A binder for the Regulator of ribonuclease activity B domain-containing protein faces a mixed surface, where acidic and basic side chains lie among greasy ones and exposed loop backbone. The chemical problem is to cover the nonpolar parts without stranding polar groups away from water or a partner.

Target sequence: MSEHLMVFPDRDDADRIAEDLRDEGFTEVRVVREALAGEDDSEDHEWAVHVREDMVADESTAVAQGLRERFAALAEEHDGWYDPDPTTRA

Starting minibinder: SEREFLKELAEEVIEAIEEEEDKEEIVRKARERIKRLKDKRLKGKGVIYVYAFLKAPDSEDAIEFLREFIEEIEREEEEEEAQ

All structures and binding outcomes here are predicted by computation, and none is measured. The 83-residue binder meets the target mainly through its third helix, where the substitutions lie unless otherwise noted. Each variant is built on and compared with the baseline, the best design so far.

Problem. Are G44L and I48L together a good or bad idea for binding?

Solution. A good idea: predicted affinity rises, and both enter the baseline. Binder Gly44 has only a backbone hydrogen bond to target Glu24, whereas Leu44 covers target Gly25, Phe26 and Met55. Leu48 retains target Met55 and Leu67 but releases Phe26 and Val56. Binder Tyr51 gains hydrogen bonds to target Glu24 and Arg70. Added nonpolar burial plausibly helps, though the pair shares the credit.

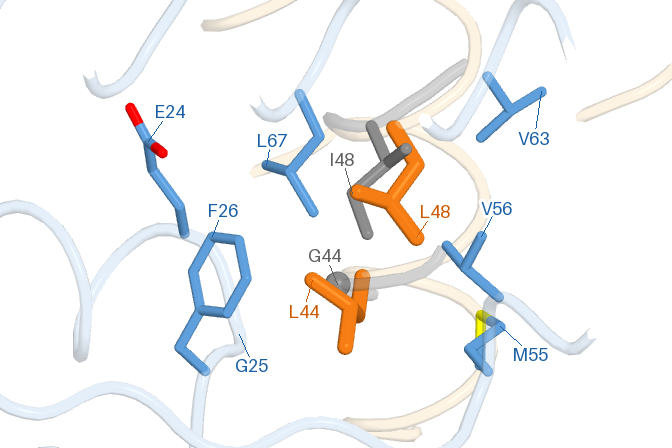
G44L and I48L near target Phe26, Met55 and Leu67, with old side chains gray, new ones orange and target residues blue. These views use one predicted model apiece and draw its polar contacts as dashes; the text goes by what most predictions agree on, which may be fewer bonds.

Problem. Do R41N and L44V bring about stronger binding than the baseline's?

Solution. No, predicted binding weakens greatly, and no reliable pose emerges. Asparagine cannot reproduce binder Arg41's salt bridge to target Asp54, and valine has less reach than Leu44 toward target Phe26 and Met55. Either could matter.

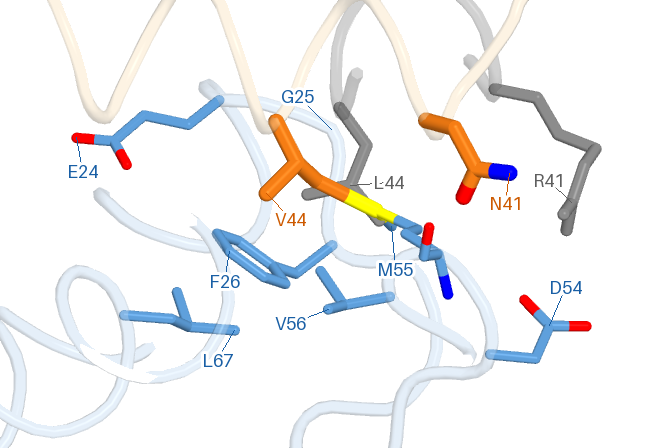
R41N and L44V near target Phe26, Asp54 and Met55.

Problem. In the model, do Y49V and K55L tighten or loosen the complex?

Solution. They loosen the modelled complex, leaving its arrangement uncertain. In the baseline, binder Tyr49 rests on target Val63, and binder Lys55 lies along target Gln65, Gly66 and Glu69. Losing the ring may uncover Val63, but the two effects cannot be separated.

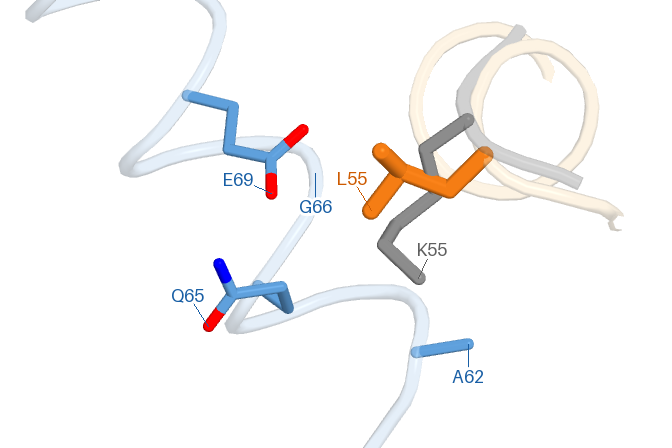
K55L beside target Gln65, Gly66 and Glu69.

Problem. Characterise the binding outcome of Y49F with Y51H.

Solution. Predicted binding is severely impaired, with no dependable pose. Phenylalanine keeps the ring that meets target Val63 but drops its hydroxyl. Histidine is shorter than binder Tyr51 and may miss its hydrogen bonds to target Glu24 and Arg70, a likely but unisolated cause.

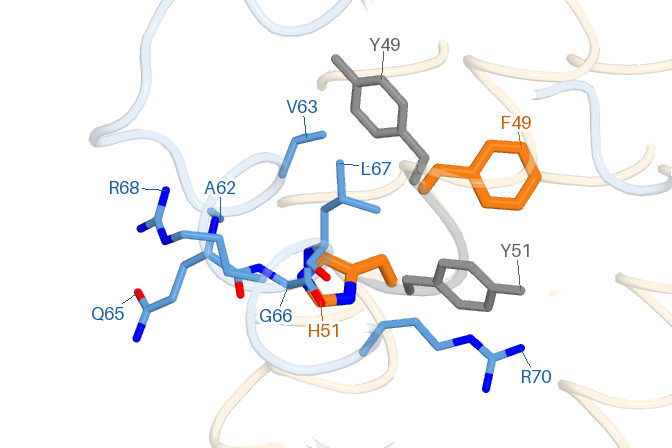
Y49F and Y51H laid onto the earlier design's pose, near target Val63, Leu67 and Arg70.

Problem. How does the K55I variant bind compared with the baseline?

Solution. It is predicted to bind more tightly and becomes the baseline. Binder Ile55 touches target Gln65, Gly66 and Glu69 just as lysine does, so contacts alone do not explain the gain. A less flexible, nonpolar side chain may settle better against the helix surface around a glycine.

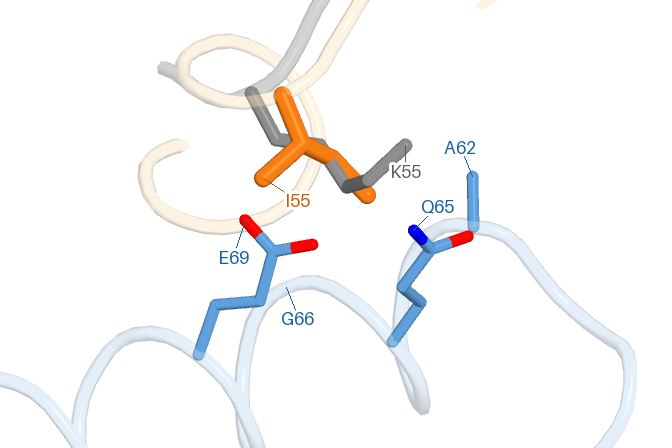
K55I beside target Gln65, Gly66 and Glu69.

Problem. Is binding worse or better with V47T and E81A?

Solution. Better, by prediction, and both are kept. Threonine resembles valine in shape, so binder Thr47 stays against target Glu24 while adding a hydrogen bond to its backbone. Binder Tyr51 also gains contact with target Phe26. Position 81, in the binder's fourth helix, makes no lasting target contact either way, so Thr47 is the likelier contributor.

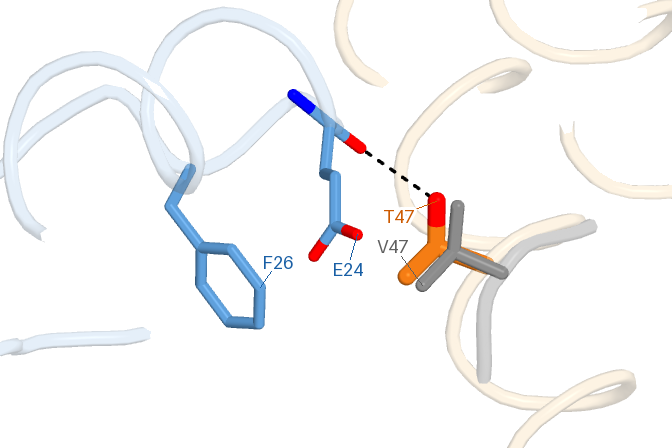
V47T beside target Glu24 and Phe26.

Problem. K40M with Y51K: good idea or bad idea?

Solution. A bad idea: predicted binding drops steeply, and the pose is unresolved. Binder Lys40 leans on target Thr27, while Tyr51 hydrogen-bonds to target Glu24 and lies against Phe26, Gly66, Leu67 and Arg70. Lysine at 51 removes that broad ring and brings positive charge near Arg70. This probably hurts, although Met40 may contribute.

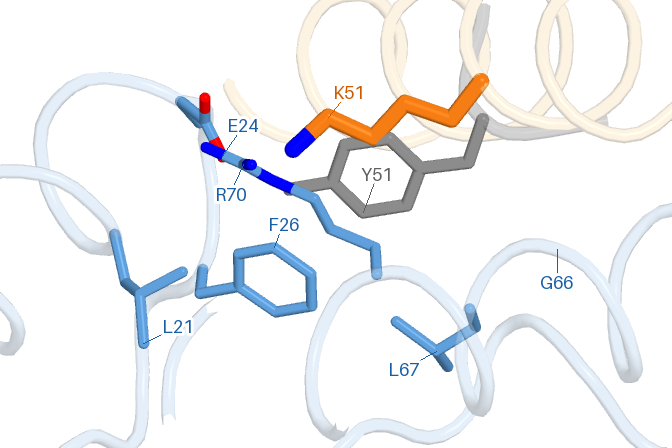
Y51K laid onto the earlier design's pose, among target Glu24, Phe26, Leu67 and Arg70.

Problem. Do R41M and A52N strengthen binding?

Solution. No, predicted binding is much weaker, with no trustworthy placement. Methionine cannot form binder Arg41's salt bridge to target Asp54. Binder Ala52 sits against target Ala62 and Val63, where a larger, polar asparagine may fit poorly. Both explanations remain open.

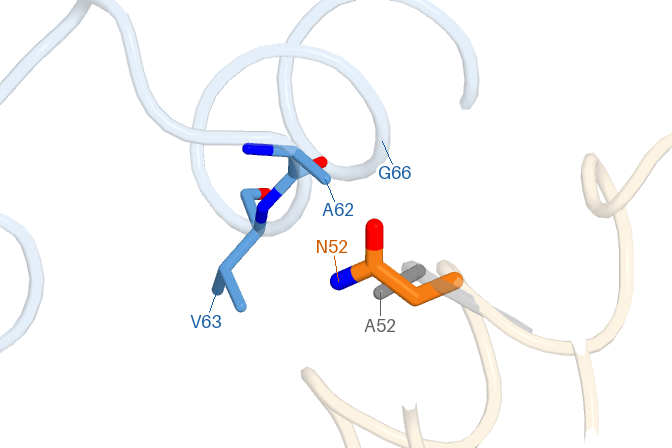
A52N beside target Ala62, Val63 and Gly66.

Problem. Do K40Q and A56M tighten or loosen the modelled complex?

Solution. They tighten the modelled complex and are carried forward. Binder Gln40 keeps lysine's contact with target Thr27. In a binder loop, Met56 grazes target Ala62, which Ala56 does not steadily reach, while binder Phe65 loses its own contact with Ala62. These small shifts offer no clear explanation.

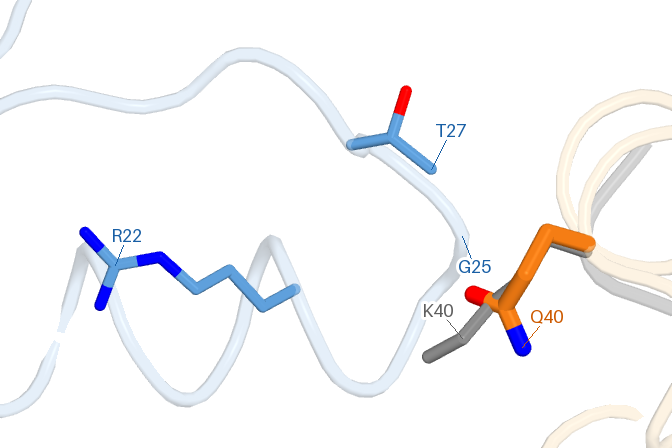
K40Q near target Arg22, Gly25 and Thr27.

Problem. Characterise the binding outcome of R41N alone.

Solution. Predicted binding is impaired. Binder Arg41's salt bridge to target Asp54 disappears, and Asn41 merely brushes target Met55. This acidic loop residue appears to reward a long, positively charged partner.

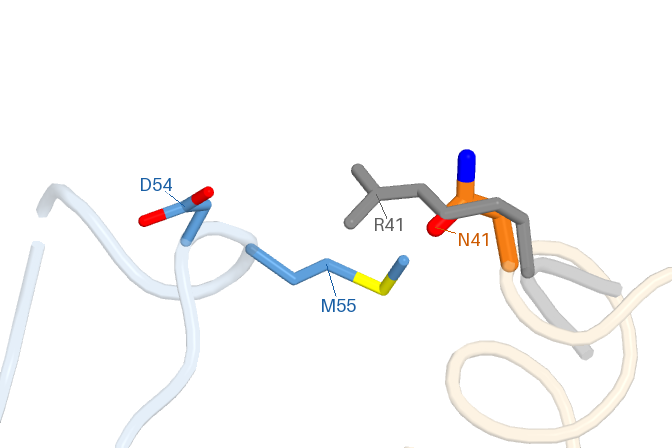
R41N beside target Asp54 and Met55.

Problem. Describe how the L54V variant binds relative to the baseline.

Solution. It binds more tightly in the prediction, and Val54 is kept. Neither side chain at binder position 54 touches the target consistently, so contacts give no reason. An indirect effect on the binder's own packing is possible.

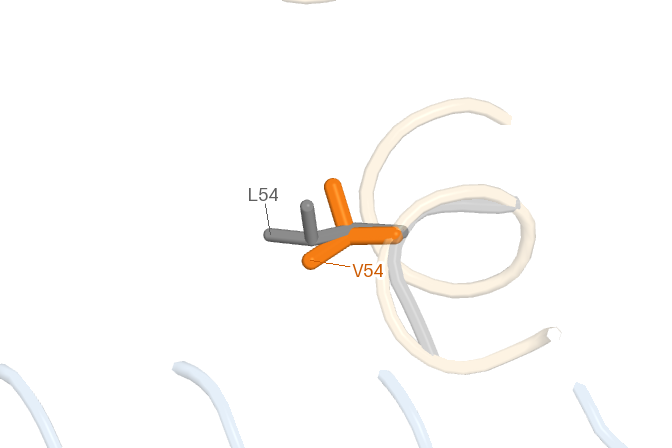
L54V, with no target residue close enough to be drawn.

Problem. Is binding worse or better with K43R and L44I?

Solution. Far worse, as predicted by the model. Binder Arg43 retains the hydrogen bond to target Asp23's backbone but loses lysine's packing against Glu24 and Gly25. Ile44 meets the same target residues as leucine, yet binder Arg41 parts from target Met55 and binder Tyr51 no longer rests on Glu24. Either new shape may unsettle the fit.

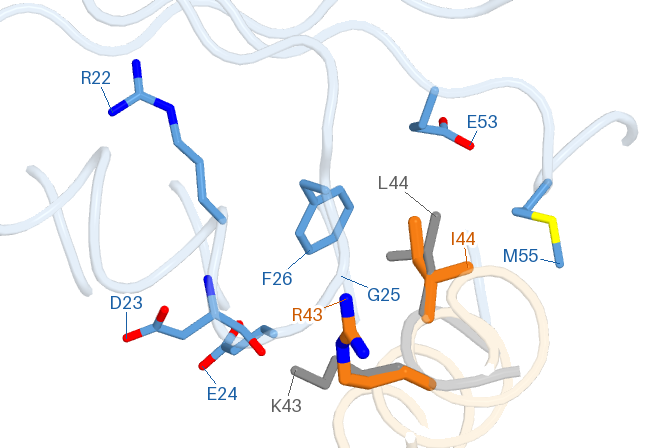
K43R and L44I near target Asp23, Glu24, Gly25 and Met55.

Problem. Are Q40S and K45L a good or bad idea?

Solution. A bad idea: predicted affinity falls. Binder Ser40 only skims target Gly25 and Thr27, whereas glutamine sits against Thr27. Leu45 keeps lysine's contact with target Met55, and binder Leu48 gains target Val56. Lost reach at 40 or lost charge at 45 could be responsible.

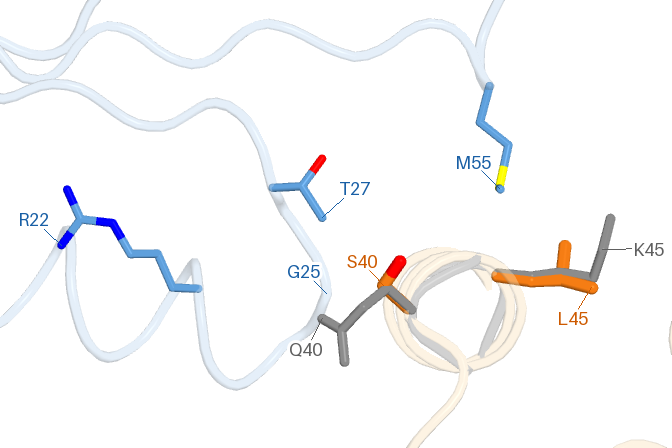
Q40S and K45L near target Gly25, Thr27 and Met55.

Problem. Does L48F produce stronger binding than the baseline's?

Solution. No, computed binding weakens sharply. Binder Phe48 keeps leucine's contacts with target Met55, Val63 and Leu67 and adds Phe26, Glu53 and Val56. More contact need not mean better fit: the rigid ring may crowd this hollow or screen Glu53 from water.

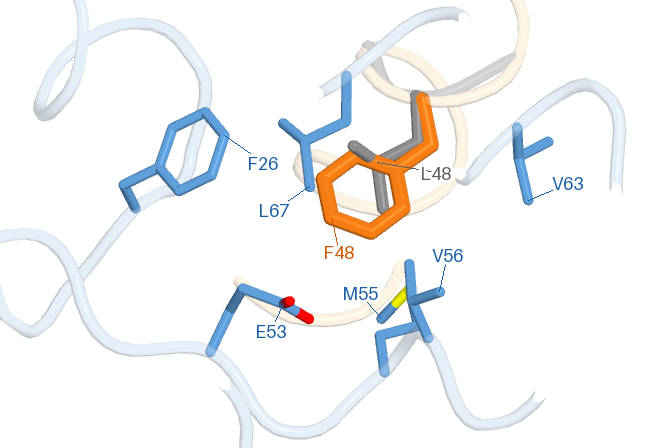
L48F among target Phe26, Glu53, Met55, Val56, Val63 and Leu67.

Problem. Does T47K tighten or loosen the complex?

Solution. It greatly loosens the modelled complex, and no pose is reliable. Lysine might seem suited to target Glu24, but binder Thr47 nestles against that residue and hydrogen-bonds to its backbone. A long, charged chain probably cannot work at such close quarters.

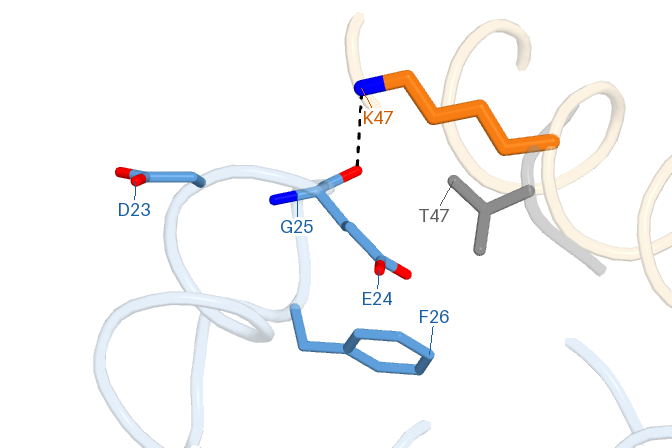
T47K near target Asp23, Glu24 and Gly25.

Problem. Characterise the binding outcome of L44G.

Solution. Predicted binding is heavily impaired. Leu44's cover of target Gly25, Phe26 and Met55 gives way to glancing contacts with Glu24, Gly25 and Met55. Binder Arg41 and Lys45 also lose Met55, although Leu48 picks up Phe26. This isolated reversal suggests that leucine both fills space and steadies its neighbours; glycine may also weaken the helix.

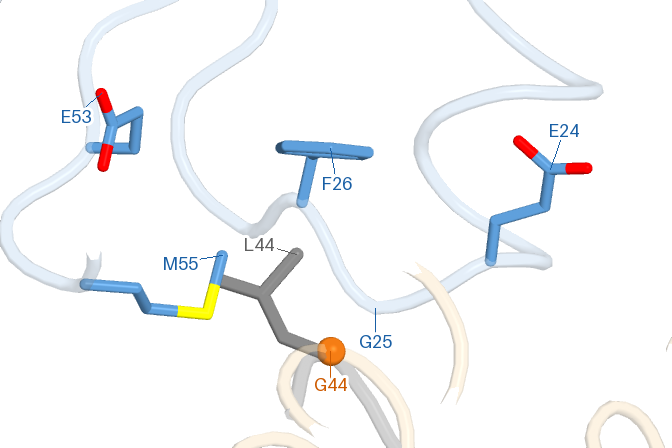
L44G near target Gly25, Phe26 and Met55.

The best design is the baseline reached with L54V. It carries K40Q, G44L, V47T, I48L, L54V, K55I, A56M and E81A, and is predicted to bind far better than the start, with a confidently modelled interface.

Final sequence: SEREFLKELAEEVIEAIEEEEDKEEIVRKARERIKRLKDQRLKLKGTLYVYAFVIMPDSEDAIEFLREFIEEIEREEEEEAAQ

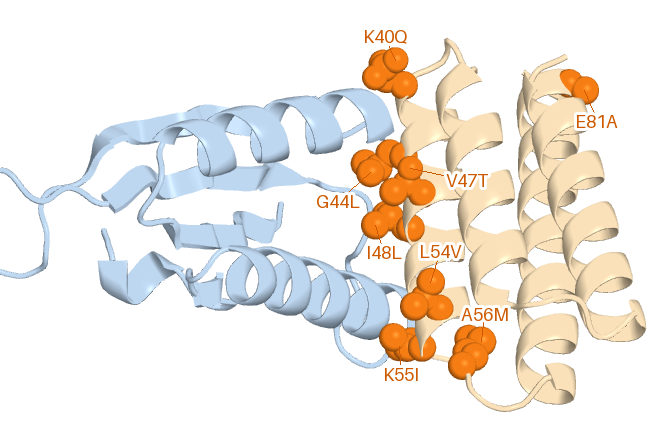
The final complex, with the target pale blue, the binder pale orange and side chains that differ from the start as orange spheres.

The predictions favor a closely fitted nonpolar core: binder Leu44 over target Gly25, Phe26 and Met55, and Leu48 against Met55, Val63 and Leu67. Around it, they favor a long cation at binder position 41 for target Asp54, isoleucine at 55 along the target helix, and a compact hydrogen-bonding threonine at 47 for Glu24's backbone. Evidence from paired substitutions, which is less certain, supports keeping binder Lys43 against target Asp23 to Gly25, Tyr49 and a small Ala52 against Val63, and Tyr51 between Glu24 and Arg70. The predictions disfavor removing the side chain at 44, placing phenylalanine at 48 or lysine at 47, and giving up the salt bridge at 41.